# Reshaping a nanobody's interface with a Dabb family protein

The target, a Dabb family protein from Methylothermaceae, has this sequence: MKYWLLVSWLFFCGAAMAGDLERPGRVKHVVLIQLKNPEDLGRFMGLSKRLVKLPGVVRYSIGPTVPKEDERKEGFDVGVVVTLENRQALYDYLRHPRHQEIIEAMRPLVARIEVFDFVTH

The starting binder is a nanobody (VHH): QVQLVESGGALVQPGGSLRLSCAASGFSISLYDGRWYRQAPGKEREWVAGMNAFLLSESYEDSVKGRFTISRDDARNTVYLQMNSLKPEDTAVYYCNVDFAGDYWGQGTQVTVSS

Computed backbone of the complex, before any changes:
Amino acid sequence: MKYWLLVSWLFFCGAAMAGDLERPGRVKHVVLIQLKNPEDLGRFMGLSKRLVKLPGVVRYSIGPTVPKEDERKEGFDVGVVVTLENRQALYDYLRHPRHQEIIEAMRPLVARIEVFDFVTH
Amino acid sequence: QVQLVESGGALVQPGGSLRLSCAASGFSISLYDGRWYRQAPGKEREWVAGMNAFLLSESYEDSVKGRFTISRDDARNTVYLQMNSLKPEDTAVYYCNVDFAGDYWGQGTQVTVSS
């Protein structure tokens, strides 16, 4: 019994996983941020993680932009992708009191912001 | 149900002023970028002005800069377009727009600038 479980674990480690389409009807809330001061990245990301547990959030992805040495110096610094259950969940997320509080704290750190929302499939 | 209703369009003489209103219902206008577009007869709809929901910054098409001002009243759930120094080329149907996982548009309000 004990040895069978160990063999099962070993077989799992070698598998490569292929990508799959996310189920239809979710909303991707895509946000691109340019910070006023690049050293505020840690502070911005710290504020952002307080949004992760809000109702209706399926997934929250945030990170620095992949470096491009030949890009314009005024490019975006941070990417955010929030996956919401549906359109109503996005609306409830945006109007949530904690979201409002965090946005107010983020605003003075941000020079530019672009938002792009789409529905899967 | 999301709805946008424009009002305030009129016939005015060159040099005149108008204030357009876009009343929103079914959602909070403050959560999304507010935008104004216009469409002159026989032309494509063109962007005029926008307000960023997060930064609260304003942006304008070059031909209206300094003459038009976009604003928002969250208590009334309404976006405004103040249009000053109106010219005949400003004659168009003006549309309010909000983009939330799909475009929402009002029915438009006619602005005519003529002697």

Residues are numbered sequentially along each chain, without an antibody numbering scheme. All structures and binding changes here are computed rather than measured, and reflect how a model rates each variant's predicted interface.

The site combines helices and strands. On the target's helices, Tyr91, Leu94 and Arg95 meet the nanobody's CDR1 loop, while Arg87 meets CDR3. CDR2 lies against the target's helical Ile103, Met106 and Arg107, loop residue Val110, and strand residues Arg112 and Ile113. Each step makes one replacement in the working design, the best variant so far, and is judged against it.

## The CDR1 edge and the CDR2 patch

The first step, S28D in CDR1, is predicted to bind better than the starting nanobody. Ser28 hydrogen-bonds to the target's Tyr91 through its backbone. Asp28 keeps that bond and also rests against the tyrosine, and this extra contact may account for the gain. S28D enters the working design.

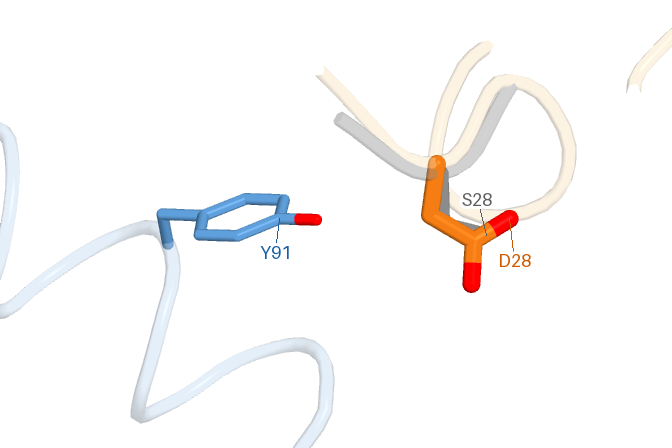
S28D beside the target's Tyr91, with the old side chain in gray, the new one in orange and target residues in blue. Only one of the repeated predictions is pictured each time, with dashes for its possible hydrogen bonds; the discussion ignores those that don't recur across predictions.

With F54L in CDR2, predicted affinity decreases sharply. Phe54 lies against the target's Ile103, Met106, Arg107, Val110 and Ile113, and its backbone hydrogen-bonds to Arg107. The leucine variant cannot be placed reliably on the target. Leucine is hydrophobic too, but probably covers this largely nonpolar patch less well than a flat ring.

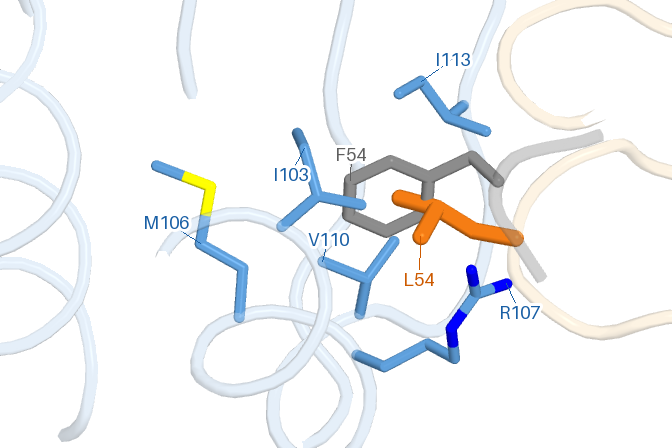
F54L with the target's Ile103, Met106, Arg107, Val110 and Ile113.

N52F, also in CDR2, scores far below the working design. Asn52 only grazes the target's Ile113, and the model finds no convincing arrangement with phenylalanine in its place. So little contact hardly explains the loss; the asparagine may instead help shape its own loop.

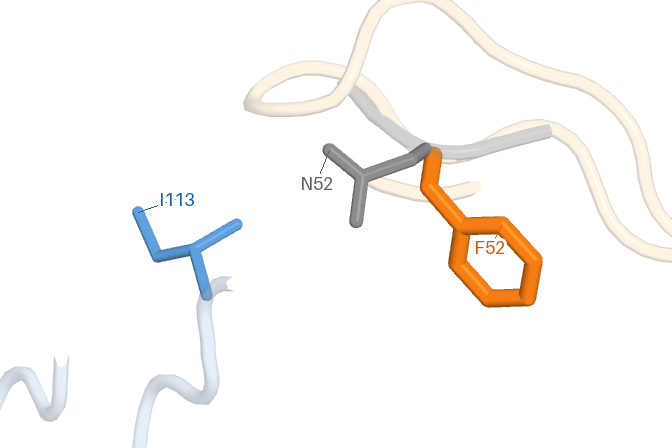
N52F laid onto the earlier design's pose, near the target's Ile113.

Back at position 54, F54W is predicted to bind much more weakly. Phenylalanine's fit between the target's Ile103 and Ile113 gives way to an uncertain complex. Tryptophan is aromatic but has a larger double ring, so together with leucine it suggests that this patch selects for a particular size and shape.

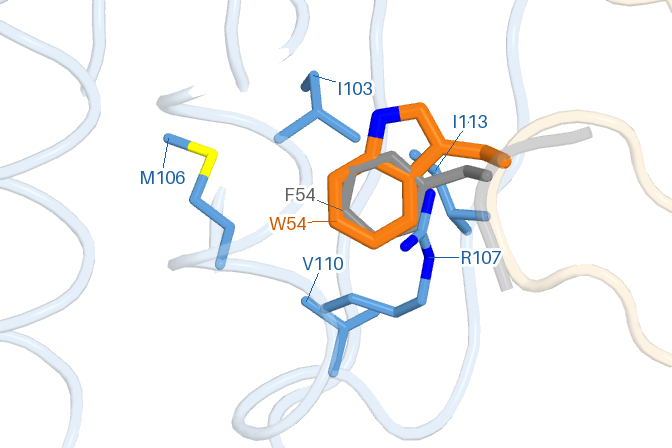
F54W with the target's Ile103, Met106, Arg107, Val110 and Ile113.

The replacement N52D brings a large decrease in predicted affinity. Aspartate nearly matches asparagine in shape, yet the light touch on the target's Ile113 is replaced by no trustworthy pose at all. It adds a charge and removes a hydrogen-bond donor, which fits the idea that the neutral amide supports the loop. Asn52 stays.

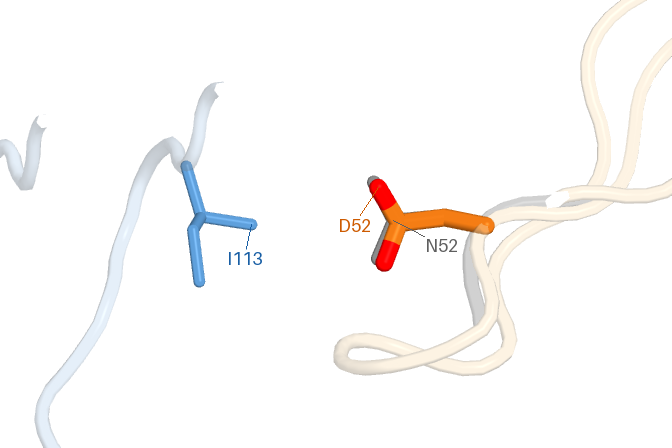
N52D near the target's Ile113.

Further along CDR2, L55Y is predicted to bind far worse. Leu55 sits against the target's Val110 and Ile113, a natural pairing of aliphatic side chains. The tyrosine variant's position on the target is unresolved, perhaps because a rigid ring with a polar tip cannot take up leucine's space.

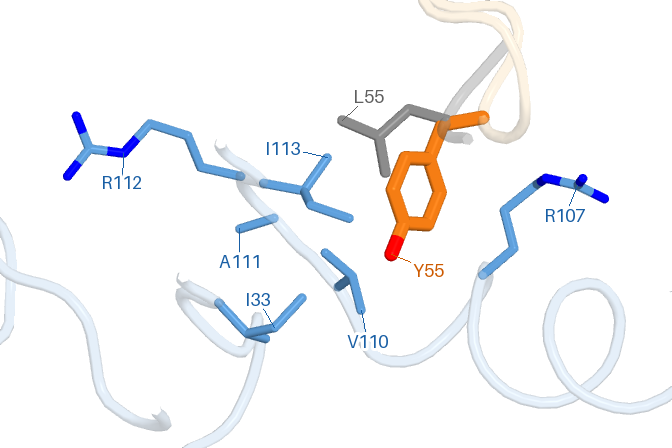
L55Y laid onto the earlier design's pose, with target residues including Val110, Arg112 and Ile113.

## CDR3 and the contacts on either side of the site

In CDR3, A101L scores above the working design. Ala101 only brushes the target's Arg87 in the current model. Leu101 packs against Val27, Arg87, Leu90 and Asp117, and its backbone hydrogen-bonds to Arg87. The longer hydrophobic side chain appears to fill space between helix and strands that a methyl group cannot reach. The working design now carries S28D and A101L.

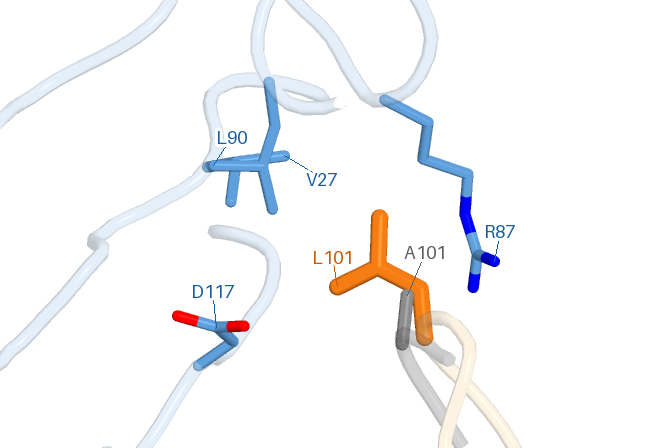
A101L with the target's Val27, Arg87, Leu90 and Asp117.

The next step, L55I in CDR2, is predicted to bind much more weakly. In the updated complex Leu55 touches the target's Val110, Arg112 and Ile113, whereas Ile55 keeps the valine and isoleucine but loses Arg112. That seems a small change for so large a drop. Isoleucine branches closer to the backbone than leucine does, which may also disturb the loop.

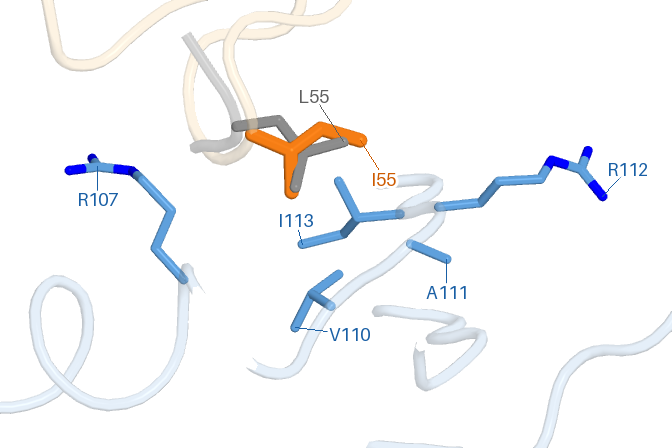
L55I with target residues including Val110, Arg112 and Ile113.

In CDR1, D28N scores below the working design. Asn28 makes the same backbone hydrogen bond and packing contact with the target's Tyr91 as Asp28, and the nanobody's Phe100 even gains a backbone hydrogen bond to the target's Arg87. The contacts do not explain the decrease, and Asp28 is kept.

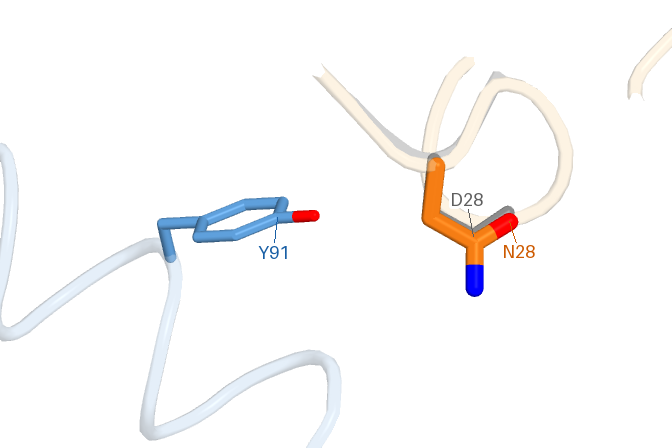
D28N beside the target's Tyr91.

## The helix under CDR1 and the strand under CDR2

Predicted affinity decreases steeply with L31W in CDR1. Leu31 nestles against the target's Tyr91, Leu94 and Arg95, which lie together on one face of a helix. With tryptophan, the model cannot settle on a dependable complex. The large ring system probably needs more room than this face offers.

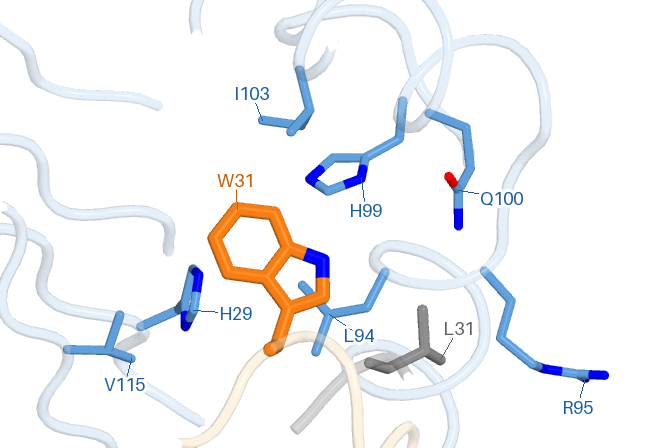
L31W with target residues including Leu94, Arg95, Gln100 and Ile103.

L31Y, at the same position, also scores far below the working design. Leucine's packing on the target's Tyr91, Leu94 and Arg95 is again exchanged for an unreliable pose. Tyrosine is smaller than tryptophan, but it is still longer and more rigid than leucine, and may be just as hard to accommodate.

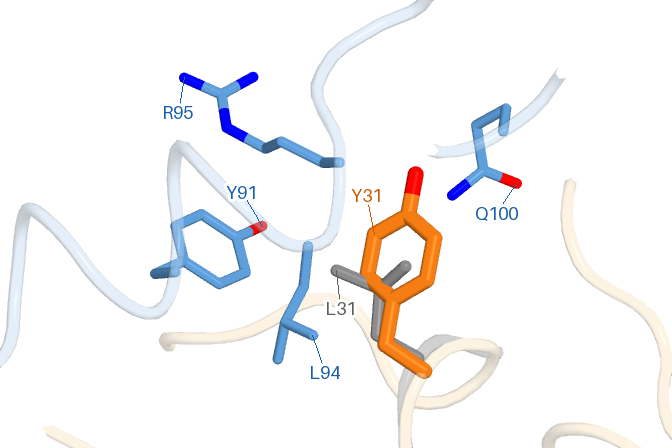
L31Y with the target's Tyr91, Leu94, Arg95 and Gln100.

In CDR2, L55F is predicted to bind far worse. Leu55 rests on the target's Val110, Arg112 and Ile113, while the phenylalanine variant has no well-defined placement. Phenylalanine lacks tyrosine's hydroxyl, so polarity alone cannot explain the losses here. With both rings and isoleucine disfavored, leucine's particular shape seems to be what matters.

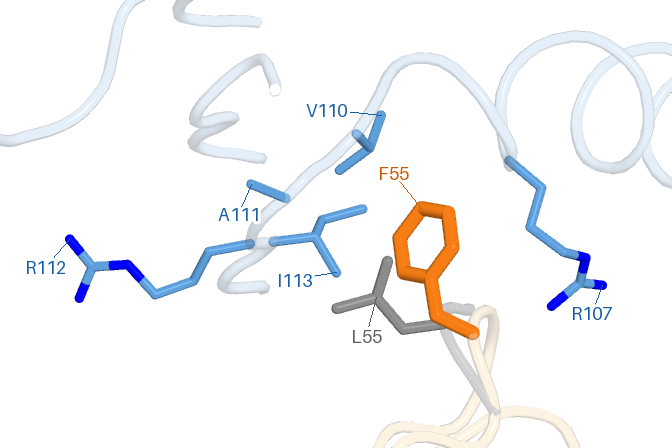
L55F with target residues including Val110, Arg112 and Ile113.

D28L in CDR1 scores about level with the working design. Leu28 preserves the backbone hydrogen bond and the packing on the target's Tyr91, and also reaches Arg95. That added contact brings no clear benefit, but the tie suggests that a negative charge is not required here. Asp28 remains in place.

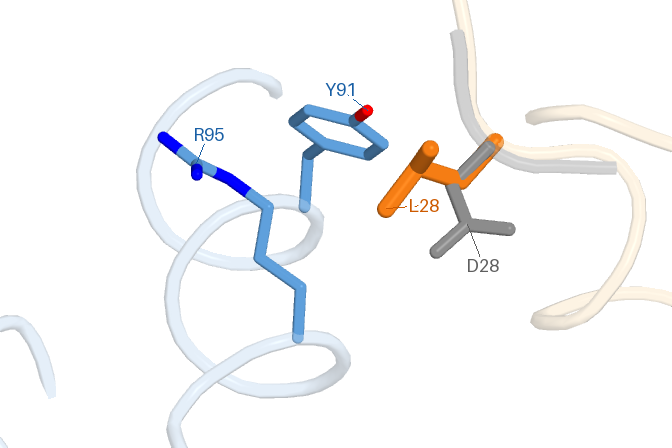
D28L with the target's Tyr91 and Arg95.

The CDR1 replacement Y32K is predicted to bind much more weakly. Tyr32 leans on the target's Leu94 in the working design, and the lysine variant yields no credible pose. A flexible, positively charged chain is probably a poor substitute for a ring beside this nonpolar residue.

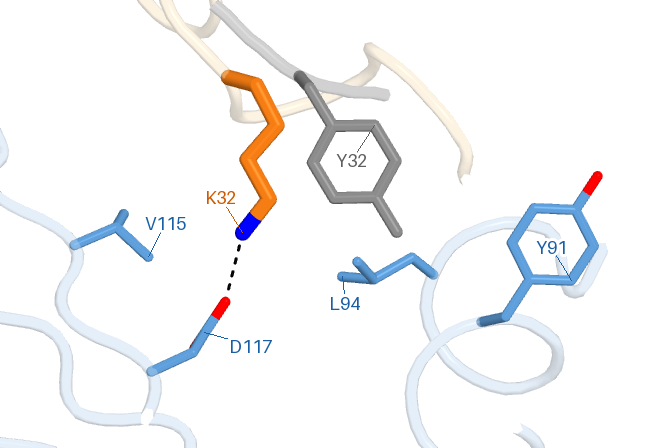
Y32K with the target's Tyr91, Leu94, Val115 and Asp117.

## The hydrophobic contacts of CDR2 and CDR1

With F54I in CDR2, predicted affinity decreases. Ile54 retains the backbone hydrogen bond to the target's Arg107 and still touches Ile113, but gives up phenylalanine's packing on Ile103, Met106, Arg107 and Val110. The nanobody's Phe100 gains a backbone hydrogen bond to the target's Arg87, apparently too little to compensate. The loss is milder than with leucine or tryptophan, yet it points to the same need for a ring that fits.

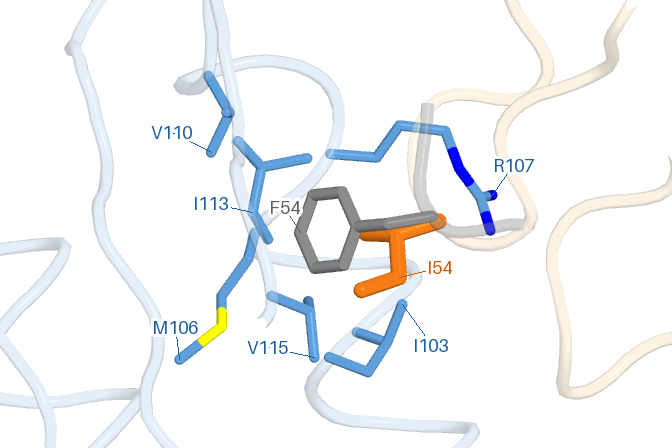
F54I with target residues including Ile103, Met106, Arg107, Val110 and Ile113.

In CDR1, L31F scores far below the working design. Phe31 keeps leucine's contacts with the target's Tyr91, Leu94 and Arg95 and adds Gln100, so lost contacts cannot explain the result. All the aromatic replacements at this position fare poorly, which suggests that a ring strains the fit even when it touches more of the target.

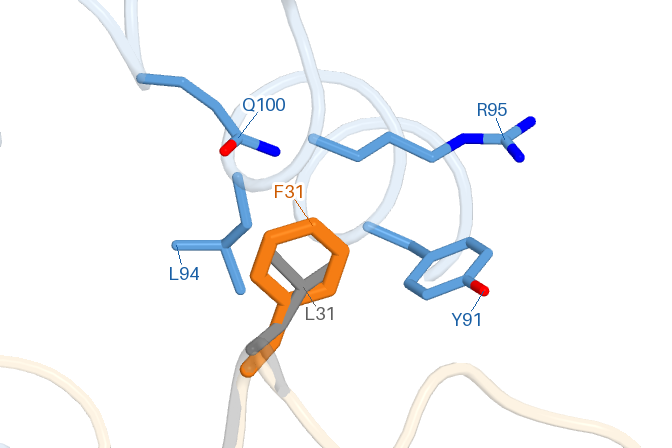
L31F with the target's Tyr91, Leu94, Arg95 and Gln100.

Next door, Y32F is predicted to bind more tightly. Tyr32 touches the target's Leu94, while Phe32 packs on both Leu94 and Tyr91. CDR3 adjusts too: the nanobody's Phe100 gains packing on the target's Arg87 and Leu90 and a backbone hydrogen bond to Arg87, while Leu101 loses its own bond to that arginine. Removing the hydroxyl may let the ring, and CDR3 with it, sit more closely on the helix. Y32F joins the working design.

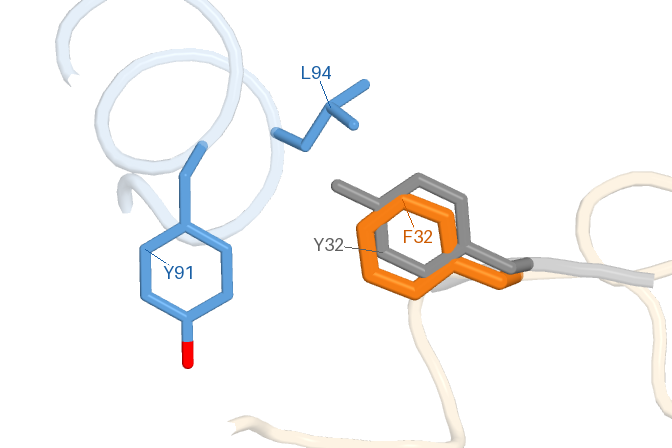
Y32F with the target's Tyr91 and Leu94.

## The interface as a whole

The best design combines S28D, Y32F and A101L. It is predicted to bind far better than the starting nanobody, and its interface is modelled with confidence.

Its sequence is: QVQLVESGGALVQPGGSLRLSCAASGFDISLFDGRWYRQAPGKEREWVAGMNAFLLSESYEDSVKGRFTISRDDARNTVYLQMNSLKPEDTAVYYCNVDFLGDYWGQGTQVTVSS

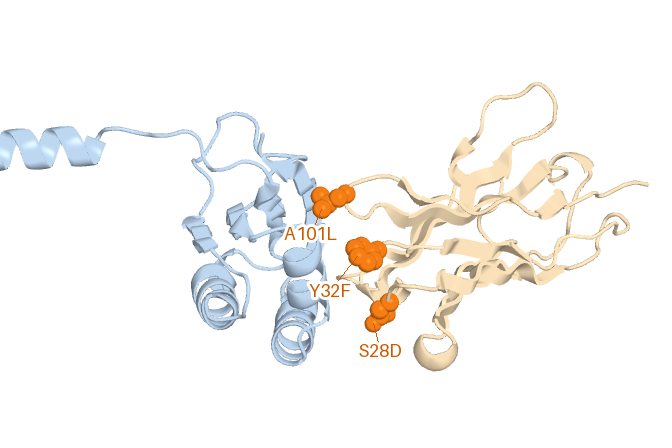
The whole final complex, with the target in pale blue, the binder in pale orange and the side chains changed by S28D, Y32F and A101L as orange spheres.

The predictions favor closely fitted hydrophobic side chains across this site. On the target's helix bearing Tyr91, Leu94 and Arg95, they favor leucine at binder position 31 and phenylalanine at 32, with Phe27 alongside. Position 28 bonds to Tyr91 through its backbone, and aspartate and leucine serve about equally there.

In CDR2, the predictions favor Phe54 spanning the target's patch from Ile103 to Ile113, Leu55 against Val110 and Ile113, and Asn52 left intact despite its minimal contact. In CDR3, they favor leucine over alanine at 101, where it reaches the target's Val27, Arg87, Leu90, Asp117 and Val119 in the best design. The binder's Phe100 and Tyr104 hydrogen-bond to the target's Arg87 and Leu56 rests on Arg107, though these positions, like 27, are untested.

The choices to avoid, according to the predictions, are aromatic rings at binder positions 31 and 55, isoleucine at 55, lysine at 32, and phenylalanine or aspartate at 52. At 54, both aliphatic side chains tried and the larger tryptophan are disfavored. Much of this surface appears to need a specific shape, so even a chemically similar replacement can cost a great deal of predicted affinity.